The surface this binder covers is a mixed one: a greasy, partly aromatic face built from neighboring strands, bordered on one side by helices that carry several positive charges and on the other by a few loop residues. It belongs to a BrnT family toxin from Alphaproteobacteria, the toxin half of a bacterial toxin-antitoxin pair. The binder is a 76-residue miniprotein that meets this surface with two helices and the loop joining them. Everything said here about structure or binding is computed; none of it has been measured.

Target sequence: MVSASMSMQIEYDSAKDRLNREKHGIGLDAASLIFATPSVQWISPRLGHGEVRYVAVGLLDGFEFTCVFTLRDDVARIISLRRPRHEERDRFWKVRRGQIRPSENDS

Starting binder: MTKEQKKAKRRAKRIMRFLKEYGLIEGEPEKENGVYETEMPELVFAHRVYKKADKMSKEEREEYAEKEVEEFVKKQ

Predicted starting complex, target first:
């Protein structure tokens, strides 16, 4: 029997999921696809000493998406899933270019 | 270094980058391309270390964090 426990557990507020679908055309459940492979991640600026927010940029069907989430134990609580801002996309490809295509980075 | 040792070293660097971003250890986060691309188990581990170390003194945080990372990558 092949058992692959590779997916990250996620949770989200159904109201935020509805808003995300309205604003960005994608459900928060798609974040599990971002987490299934390595992504470029960093910490979002915090409002004071509150809960740490993480940003992950990865590919969905060949397109970049930005996921904003928190961690509660081993569960990722998804806040938003959207197309990346310019600087987020640049950061993602700067990392990926250095890893994936050395010849294309030779300029 | 062996291939396995190189992988462990890079994994440790990726985790240490988060620990610096949290402010648990001194130093600026590295800007090397490979240290920014992480897997969720590494981020979860870093977050867990942060939550535990947040209640420690500054000196205790660094020793704890370095020990935990070393053990984590050694067992991977």
């Amino acid at each position: 029997m092949v058992s692959a426990s590779m997916s990250m557990q996620i949770e989200y507020d159904s109201a935020k999921d509805r808003l995300n679908r309205e604003k960005h055309g994608i459900g928060l459940d798609a974040a599990s696809l971002i987490f299934a492979t390595p992504s470029v991640q960093w910490i979002s600026p915090r409002l004071g000493h509150g809960e740490v927010r993480y940003v992950a940029v990865g590919l969905l069907d060949g397109f970049e998406f930005t996921c904003v989430f928190t961690l509660r134990d081993d569960v990722a609580r998804i806040i938003s899933l959207r197309r990346p801002r310019h600087e987020e996309r640049d950061r993602f490809w700067k990392v990926r270019r250095g890893q994936i295509r050395p010849s294309e980075n030779d300029s | 270094m062996t291939k396995e040792q190189k992988k462990a070293k890079r994994r440790a660097k990726r985790i240490m980058r988060f620990l610096k971003e949290y402010g648990l250890i001194e130093g600026e986060p590295e800007k090397e391309n490979g240290v920014y691309e992480t897997e969720m188990p590494e981020l979860v581990f870093a977050h867990r270390v942060y939550k535990k170390a947040d209640k420690m003194s500054k000196e205790e945080r660094e020793e704890y964090a370095e020990k935990e990372v070393e053990e984590f990558v050694k067992k991977q």

In the starting model, the binder's first helix lies near target Gln41, Ile43 and Tyr54, its loop runs past Pro38, Ser39 and the helix holding Arg96 and Gln99, and its second helix covers Phe69, Leu71 and Met8. Each step below tests a swap, or a pair of swaps, on the incumbent, meaning the best design so far.

Step 1 is E37M + L43F. Binder Glu37, in the loop, packs against target Pro38, Ser39 and Gln99, forms a salt bridge with Arg96 and hydrogen-bonds to Gln99. Binder Leu43, in the second helix, packs on Tyr54, Phe69 and Leu71. The pair is predicted to destabilize the complex severely, so the incumbent stays. The model can't place either new side chain with confidence, so there are no new contacts to read. Losing the negative charge opposite Arg96 may hurt, and so may the bulkier ring at 43, but the two can't be separated here.

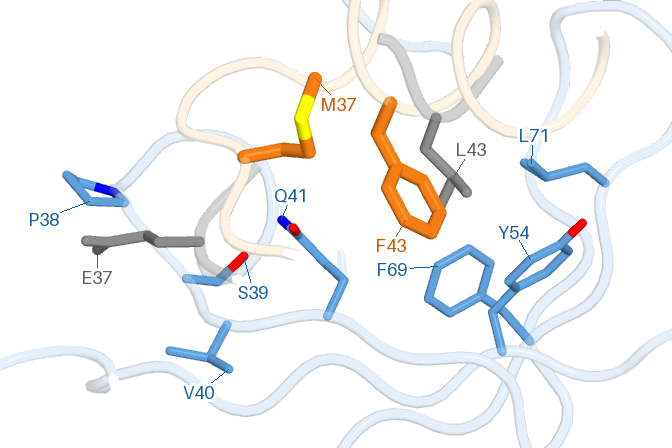
E37M + L43F in close-up, with the old side chains gray, the new ones orange and target residues Pro38, Ser39, Val40, Gln41, Tyr54, Phe69 and Leu71 blue. In every panel, a dashed line is a polar contact in that particular model; some don't hold up in repeat predictions, and the text doesn't count them.

Step 2 is E21V. Glu21 sits on the binder's first helix, where its side chain hydrogen-bonds to the backbone of target Ile43 and also packs against that residue. Predicted affinity is far lower with valine, and the incumbent is unchanged. The altered complex has no reliable modelled arrangement. One plain difference is that valine's side chain can't hydrogen-bond, so it can't replace what Glu21 did at Ile43; that is probably part of the story.

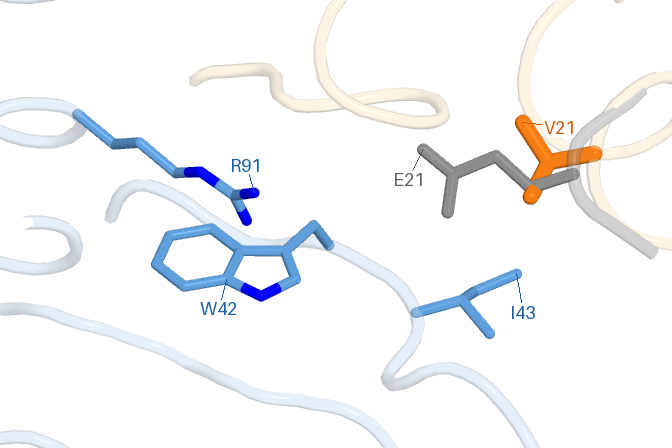
E21V in close-up, with target residues Trp42, Ile43 and Arg91.

Step 3 is Y36N + Y50L. Tyr36, in the binder's loop, pairs backbone to backbone with target Gln41. Tyr50, in the second helix, hydrogen-bonds to target Arg46 and packs on Val52. This double swap is strongly disfavored by the calculation, and the incumbent holds. Asn36 now rests on Val95, while Leu50 makes only slight contact with Tyr54. Elsewhere, binder Tyr22 loses its packing on Ile43 and Tyr54 and its hydrogen bond to Tyr54, and binder Arg17 ends up near target Arg91, like charge facing like. Leucine has no hydroxyl to offer Arg46, which may contribute, but the model doesn't say which swap does the damage.

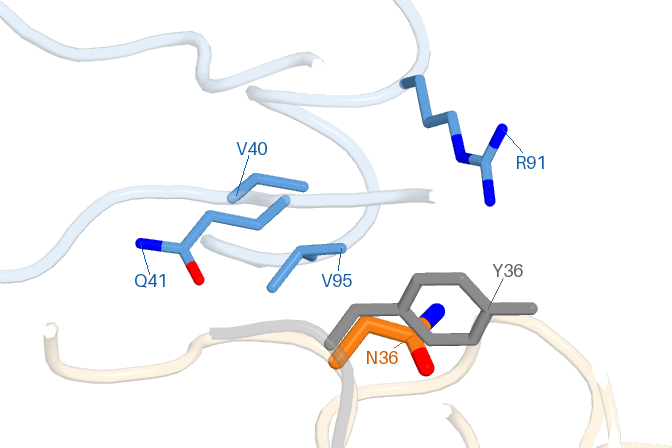
Y36N in close-up, with target residues Val40, Gln41, Arg91 and Val95.

Step 4 is F18K. Phe18, on the first helix, packs its ring on target Gln41, Ile43 and Tyr54. Lysine here is expected to reduce affinity by a wide margin, leaving the incumbent in place. The new side chain does reach the backbone of Gln41 with a hydrogen bond, but binder Arg17 loses its own bond to that same backbone, and the packing on Ile43 and Tyr54 is gone. The likely problem is a flexible, charged chain where a nonpolar ring had been covering greasy surface.

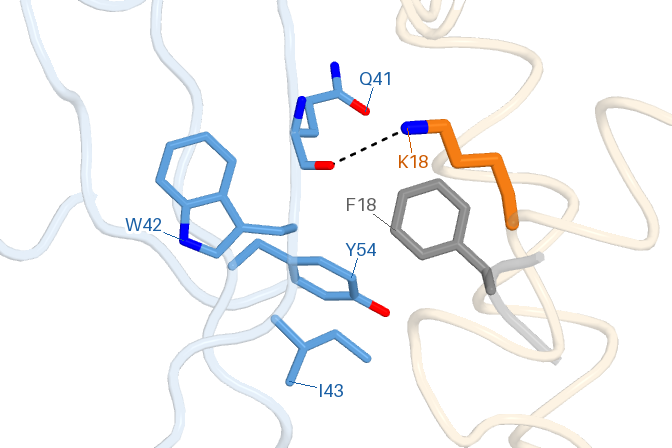
F18K in close-up, with target residues Gln41, Trp42, Ile43 and Tyr54.

Step 5 is L43K, returning to the second-helix leucine that packs on target Tyr54, Phe69 and Leu71. The calculation disfavors it heavily, and the incumbent remains. No trustworthy placement comes out for Lys43, so the contacts can't explain the result directly. A reasonable inference is that a positive charge is poorly suited to a site lined by two aromatic residues and a leucine.

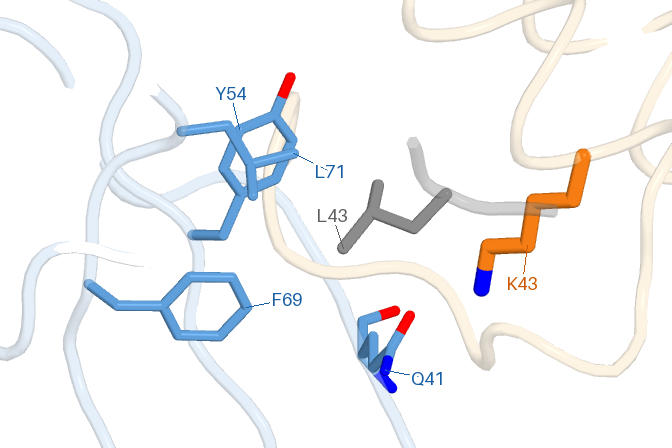
L43K in close-up, the variant laid onto the earlier design's pose, with target residues Gln41, Tyr54, Phe69 and Leu71.

Step 6 is L43Q + V44F. Leu43 has the contacts just described, and its neighbor Val44 packs on target Met8 and Leu71. Together the swaps are predicted to destabilize the complex by a large amount; the incumbent is kept. Once more the model settles on no dependable position for the new residues. Glutamine brings polarity to a nonpolar site and phenylalanine brings bulk next door; either could be at fault, and this step doesn't isolate them.

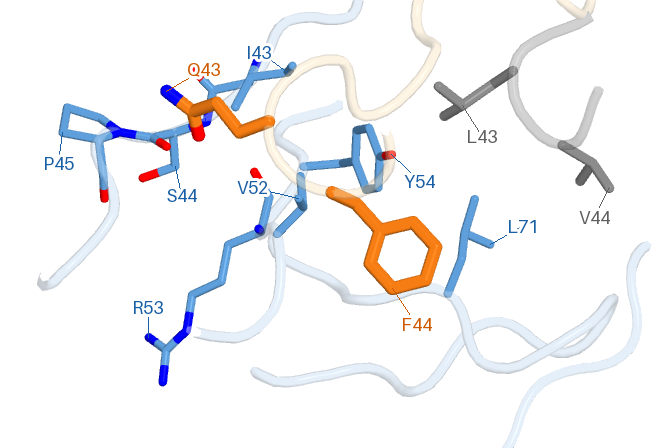
L43Q + V44F in close-up, the variant laid onto the earlier design's pose, with target residues Ile43, Ser44, Pro45, Val52, Arg53, Tyr54 and Leu71.

Step 7 is Y36G + E37L, both in the binder's loop. Tyr36 contributes its backbone pairing with target Gln41, and Glu37 its salt bridge with Arg96, its hydrogen bond to Gln99 and its packing on Pro38, Ser39 and Gln99. Predicted affinity is clearly higher for the pair, so Gly36 and Leu37 are carried forward in a new incumbent. Leu37 now packs on Pro38, Ser39, Val40, Phe92, Val95, Arg96 and Gln99, and its backbone hydrogen-bonds to Gln99. Gly36 hardly touches the target. Binder Glu32 gains a salt bridge with Arg91 and packs on Arg91 and Val40, while Glu21 loses its contacts with Ile43 and Phe18 its packing on Tyr54. The broader nonpolar contact of Leu37 probably outweighs the lost salt bridge, though the two swaps came together and share the credit.

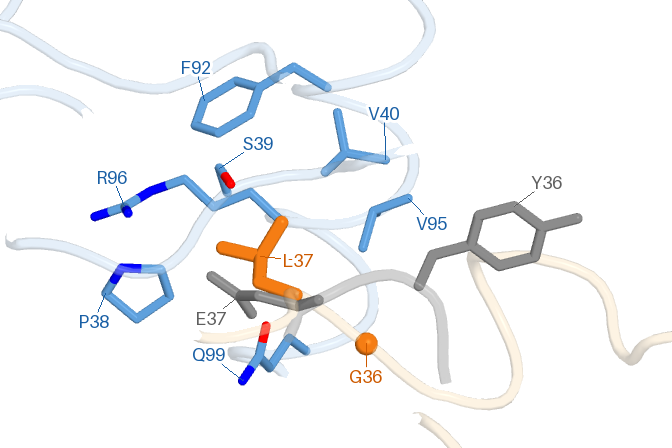
Y36G + E37L in close-up, with target residues Pro38, Ser39, Val40, Phe92, Val95, Arg96 and Gln99.

Step 8 is H47N, in the second helix. His47 hydrogen-bonds to target Tyr54, packs on Tyr54 and Leu71, and hydrogen-bonds through its side chain to the backbone of Leu71. Asparagine is expected to reduce affinity, plainly though not drastically, and the incumbent stands. Asn47 keeps the bond to Tyr54 and the packing but loses the bond to Leu71's backbone. Glu21 regains its contacts with Ile43, yet Phe18 gives up its packing there. Asparagine's shorter side chain is the probable reason one of the two hydrogen bonds is lost.

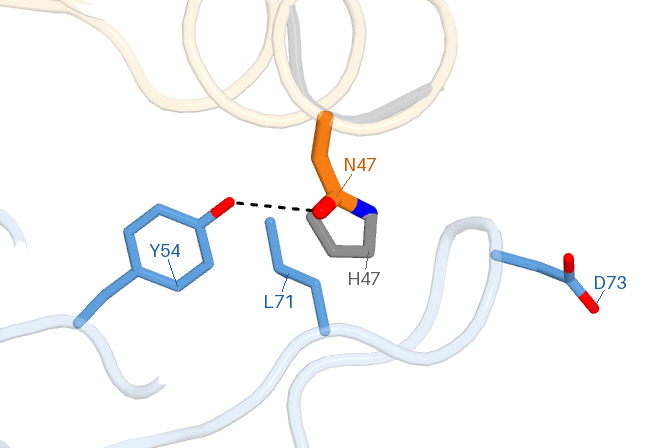
H47N in close-up, with target residues Tyr54, Leu71 and Asp73.

Step 9 is F18N. In the current incumbent, Phe18 packs on target Gln41 and Ile43. Predicted affinity drops sharply, and the swap is not kept. Asn18 only grazes Gln41, and binder Glu39 loses its packing on Pro38. A small polar side chain likely can't supply the nonpolar contact that the ring gives.

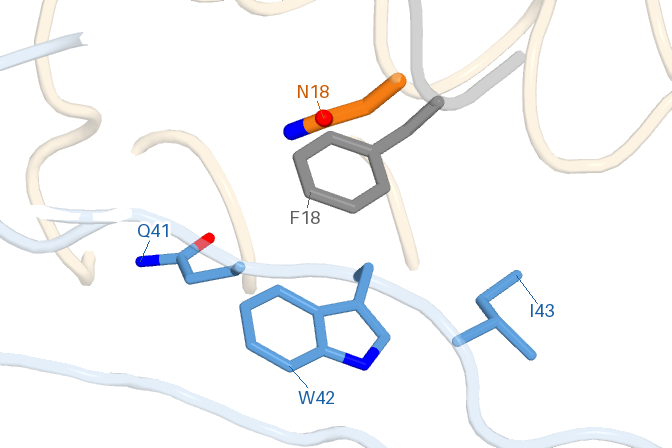
F18N in close-up, with target residues Gln41, Trp42 and Ile43.

Step 10 is L43V, a nonpolar-for-nonpolar swap. Leu43 now packs on target Gln41 as well as Tyr54, Phe69 and Leu71. Even this modest change is strongly disfavored by the calculation, and the incumbent keeps its leucine. The model gives no confident view of Val43. Valine is nonpolar too, so polarity can't be the objection; its smaller size, which would fill less of the site, is the likelier one.

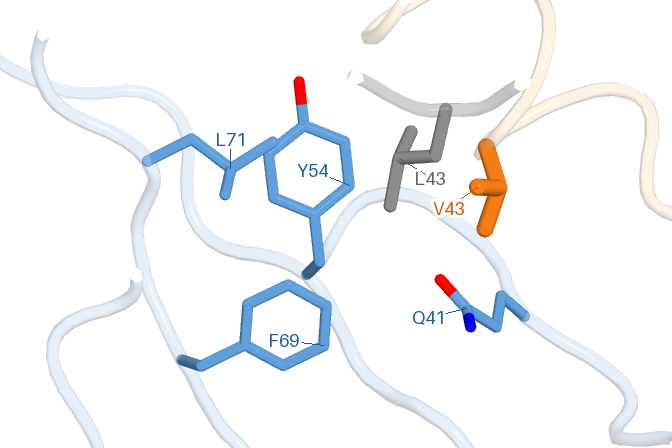
L43V in close-up, with target residues Gln41, Tyr54, Phe69 and Leu71.

Step 11 is M40F + L43M, both in the second helix. Met40 packs on target Met8, Phe35 and Phe69, and Leu43 on Gln41, Tyr54, Phe69 and Leu71. The combination is predicted to destabilize the complex greatly, so neither swap is carried forward. Phe40 keeps all its old neighbors and adds Leu71, while Met43 loses Leu71. Farther off, Phe18 lets go of Ile43, Glu32 of its packing on Arg91, and Glu39 of Pro38. Exchanging side-chain shapes at two adjoining sites may disturb the fit, but the local contacts alone don't account for so large a loss.

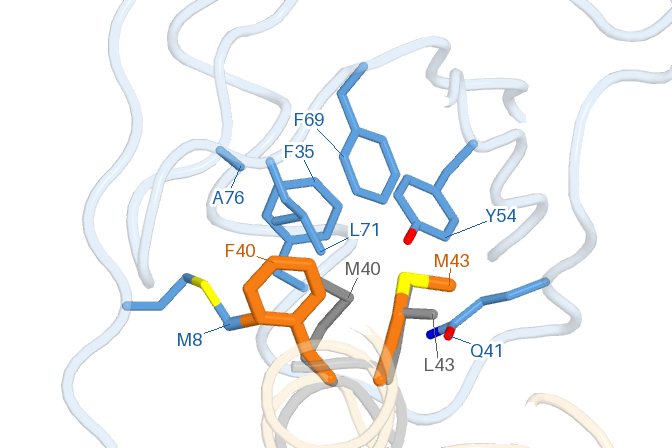
M40F + L43M in close-up, with target residues Met8, Phe35, Gln41, Tyr54, Phe69, Leu71 and Ala76.

Step 12 is N33S + T38L, in the loop. Asn33 makes only light contact with target Lys94 and Val95. Thr38 pairs backbone to backbone with Ser39, hydrogen-bonds through its backbone to Gln41 and packs on Gln41. Predicted affinity is much lower, and the incumbent is retained. Ser33 has no steady partner on the target, and Leu38 keeps only the backbone bond to Gln41. The whole binder shifts, costing Arg17 its bond to Gln41's backbone, Phe18 its packing on Gln41 and Glu32 its packing on Val40. Leucine's extra bulk may be what pushes the loop away, though Ser33 can't be ruled out.

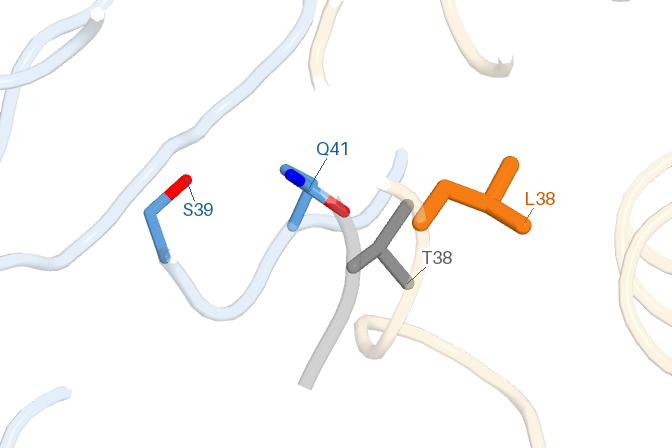
T38L in close-up, with target residues Ser39 and Gln41.

Step 13 is L43Q, this time on its own, replacing the leucine that packs on target Gln41, Tyr54, Phe69 and Leu71. It is expected to reduce affinity severely, and the incumbent survives. The pose is again too uncertain to interpret. With no partner swap to share the blame, glutamine's polarity at a mostly nonpolar site is the simplest explanation.

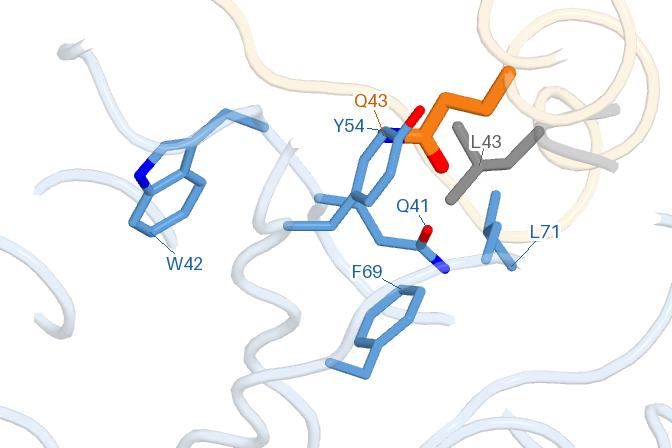
L43Q in close-up, with target residues Gln41, Trp42, Tyr54, Phe69 and Leu71.

Step 14 is F18Y, which keeps the ring and adds a hydroxyl. Phe18 packs on target Gln41 and Ile43. The calculation disfavors tyrosine by a large margin, so phenylalanine stays. Tyr18 still packs on Ile43 and hydrogen-bonds to the backbone of Gln41, but in the loop Glu32 loses Val40, and Leu37 loses both Phe92 and its backbone bond to Gln99. Perhaps the added polar group can't be accommodated without moving the binder, at the expense of the loop's contacts.

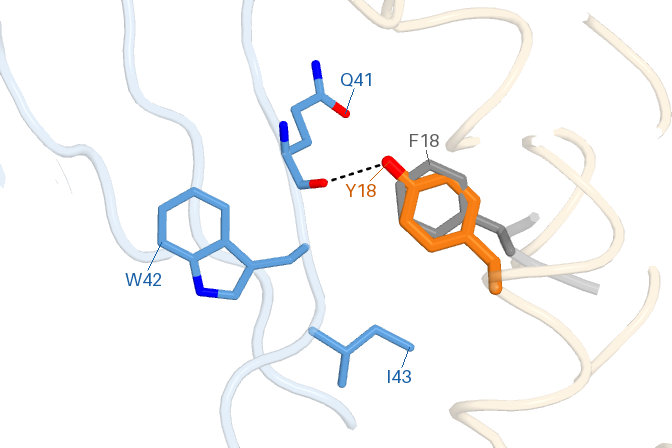
F18Y in close-up, with target residues Gln41, Trp42 and Ile43.

Step 15 is E39P, at the end of the loop, where Glu39 packs on target Pro38. The swap is predicted to stabilize the complex, by a clear margin, and Pro39 joins Gly36 and Leu37 in the new incumbent. Pro39 packs on Pro38 just as the glutamate did, and Glu32 adds packing on Val95. So small a change in contacts explains little; a nonpolar side chain may simply suit a proline neighbor better than a charged one.

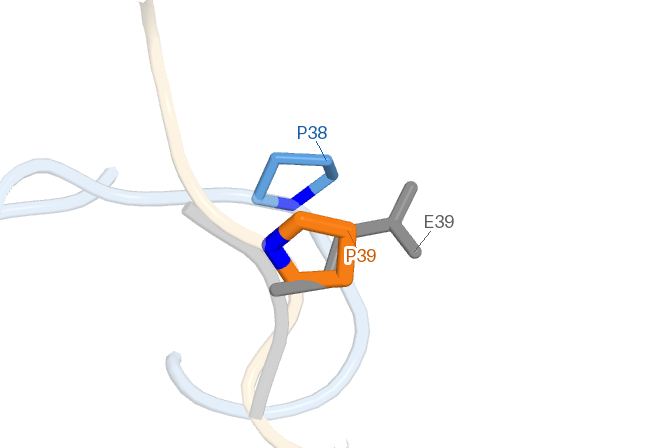
E39P in close-up, with target residue Pro38.

Step 16 is G36V. Gly36 has only faint contact with target Val95 and Gln99. Valine is predicted to lower affinity sharply, and the incumbent keeps its glycine. Val36 merely brushes Ser39, Val40 and Val95, and binder Val35 packs on Val95, but Glu32 loses its salt bridge with Arg91 and its packing on Val40 and Arg91. The added side chain probably crowds the loop out of the position that lets Glu32 reach Arg91.

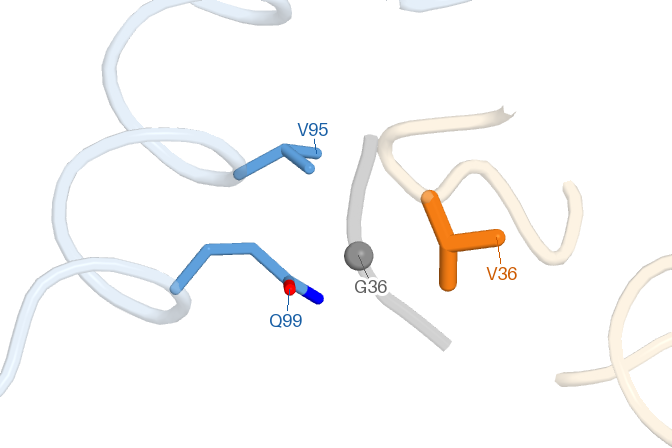
G36V in close-up, with target residues Val95 and Gln99.

The best design overall is therefore the start plus Y36G, E37L and E39P, and its predicted affinity is far higher than the starting binder's.

Final binder: MTKEQKKAKRRAKRIMRFLKEYGLIEGEPEKENGVGLTPMPELVFAHRVYKKADKMSKEEREEYAEKEVEEFVKKQ

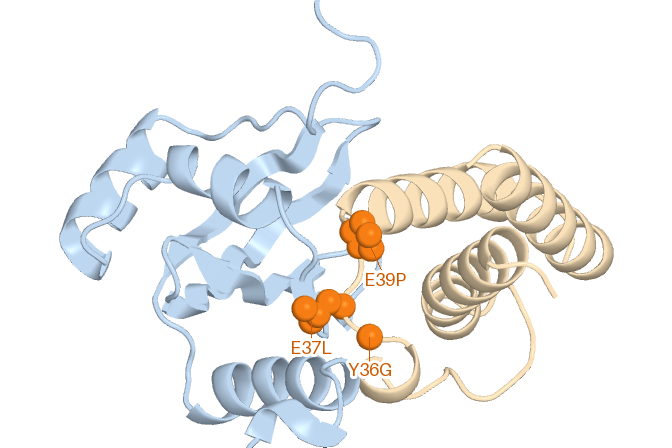
The whole final complex, with the target pale blue, the binder pale orange and the side chains that differ from the start shown as orange spheres.

What does this target want from a binder? The predictions favor a nonpolar anchor on each helix. At 18, facing target Gln41 and Ile43, that means phenylalanine: lysine, asparagine and even tyrosine all fare far worse. At 43, against Gln41, Tyr54 and Phe69, it means leucine: lysine, glutamine and valine each fail alone, while phenylalanine and methionine were tried only alongside other swaps. Avoid charge, polarity or lost bulk there. Met40 and Val44 pack alongside, but their replacements were never tested singly, so their tolerance is open.

In the loop, the predictions favor leucine at 37, spread over Pro38, Val40, Phe92 and Val95, together with glycine at 36. That pair was only tested as a pair, but valine at 36 is clearly disfavored once Leu37 is present. Proline at 39 is favored against Pro38, and Thr38 is best left alone, with the caution that its one replacement came with a change at 33. Keep the acid at 32, which pairs with Arg91 in the final model, and the histidine at 47, which bonds to both Tyr54 and the backbone of Leu71. Glu21 is less clear: valine there looks very poor in the starting design, yet the glutamate's own contact with Ile43 is absent from the final model. Above all, check distant contacts as well as local ones, because several swaps that gain a bond or a neighbor locally lose more elsewhere.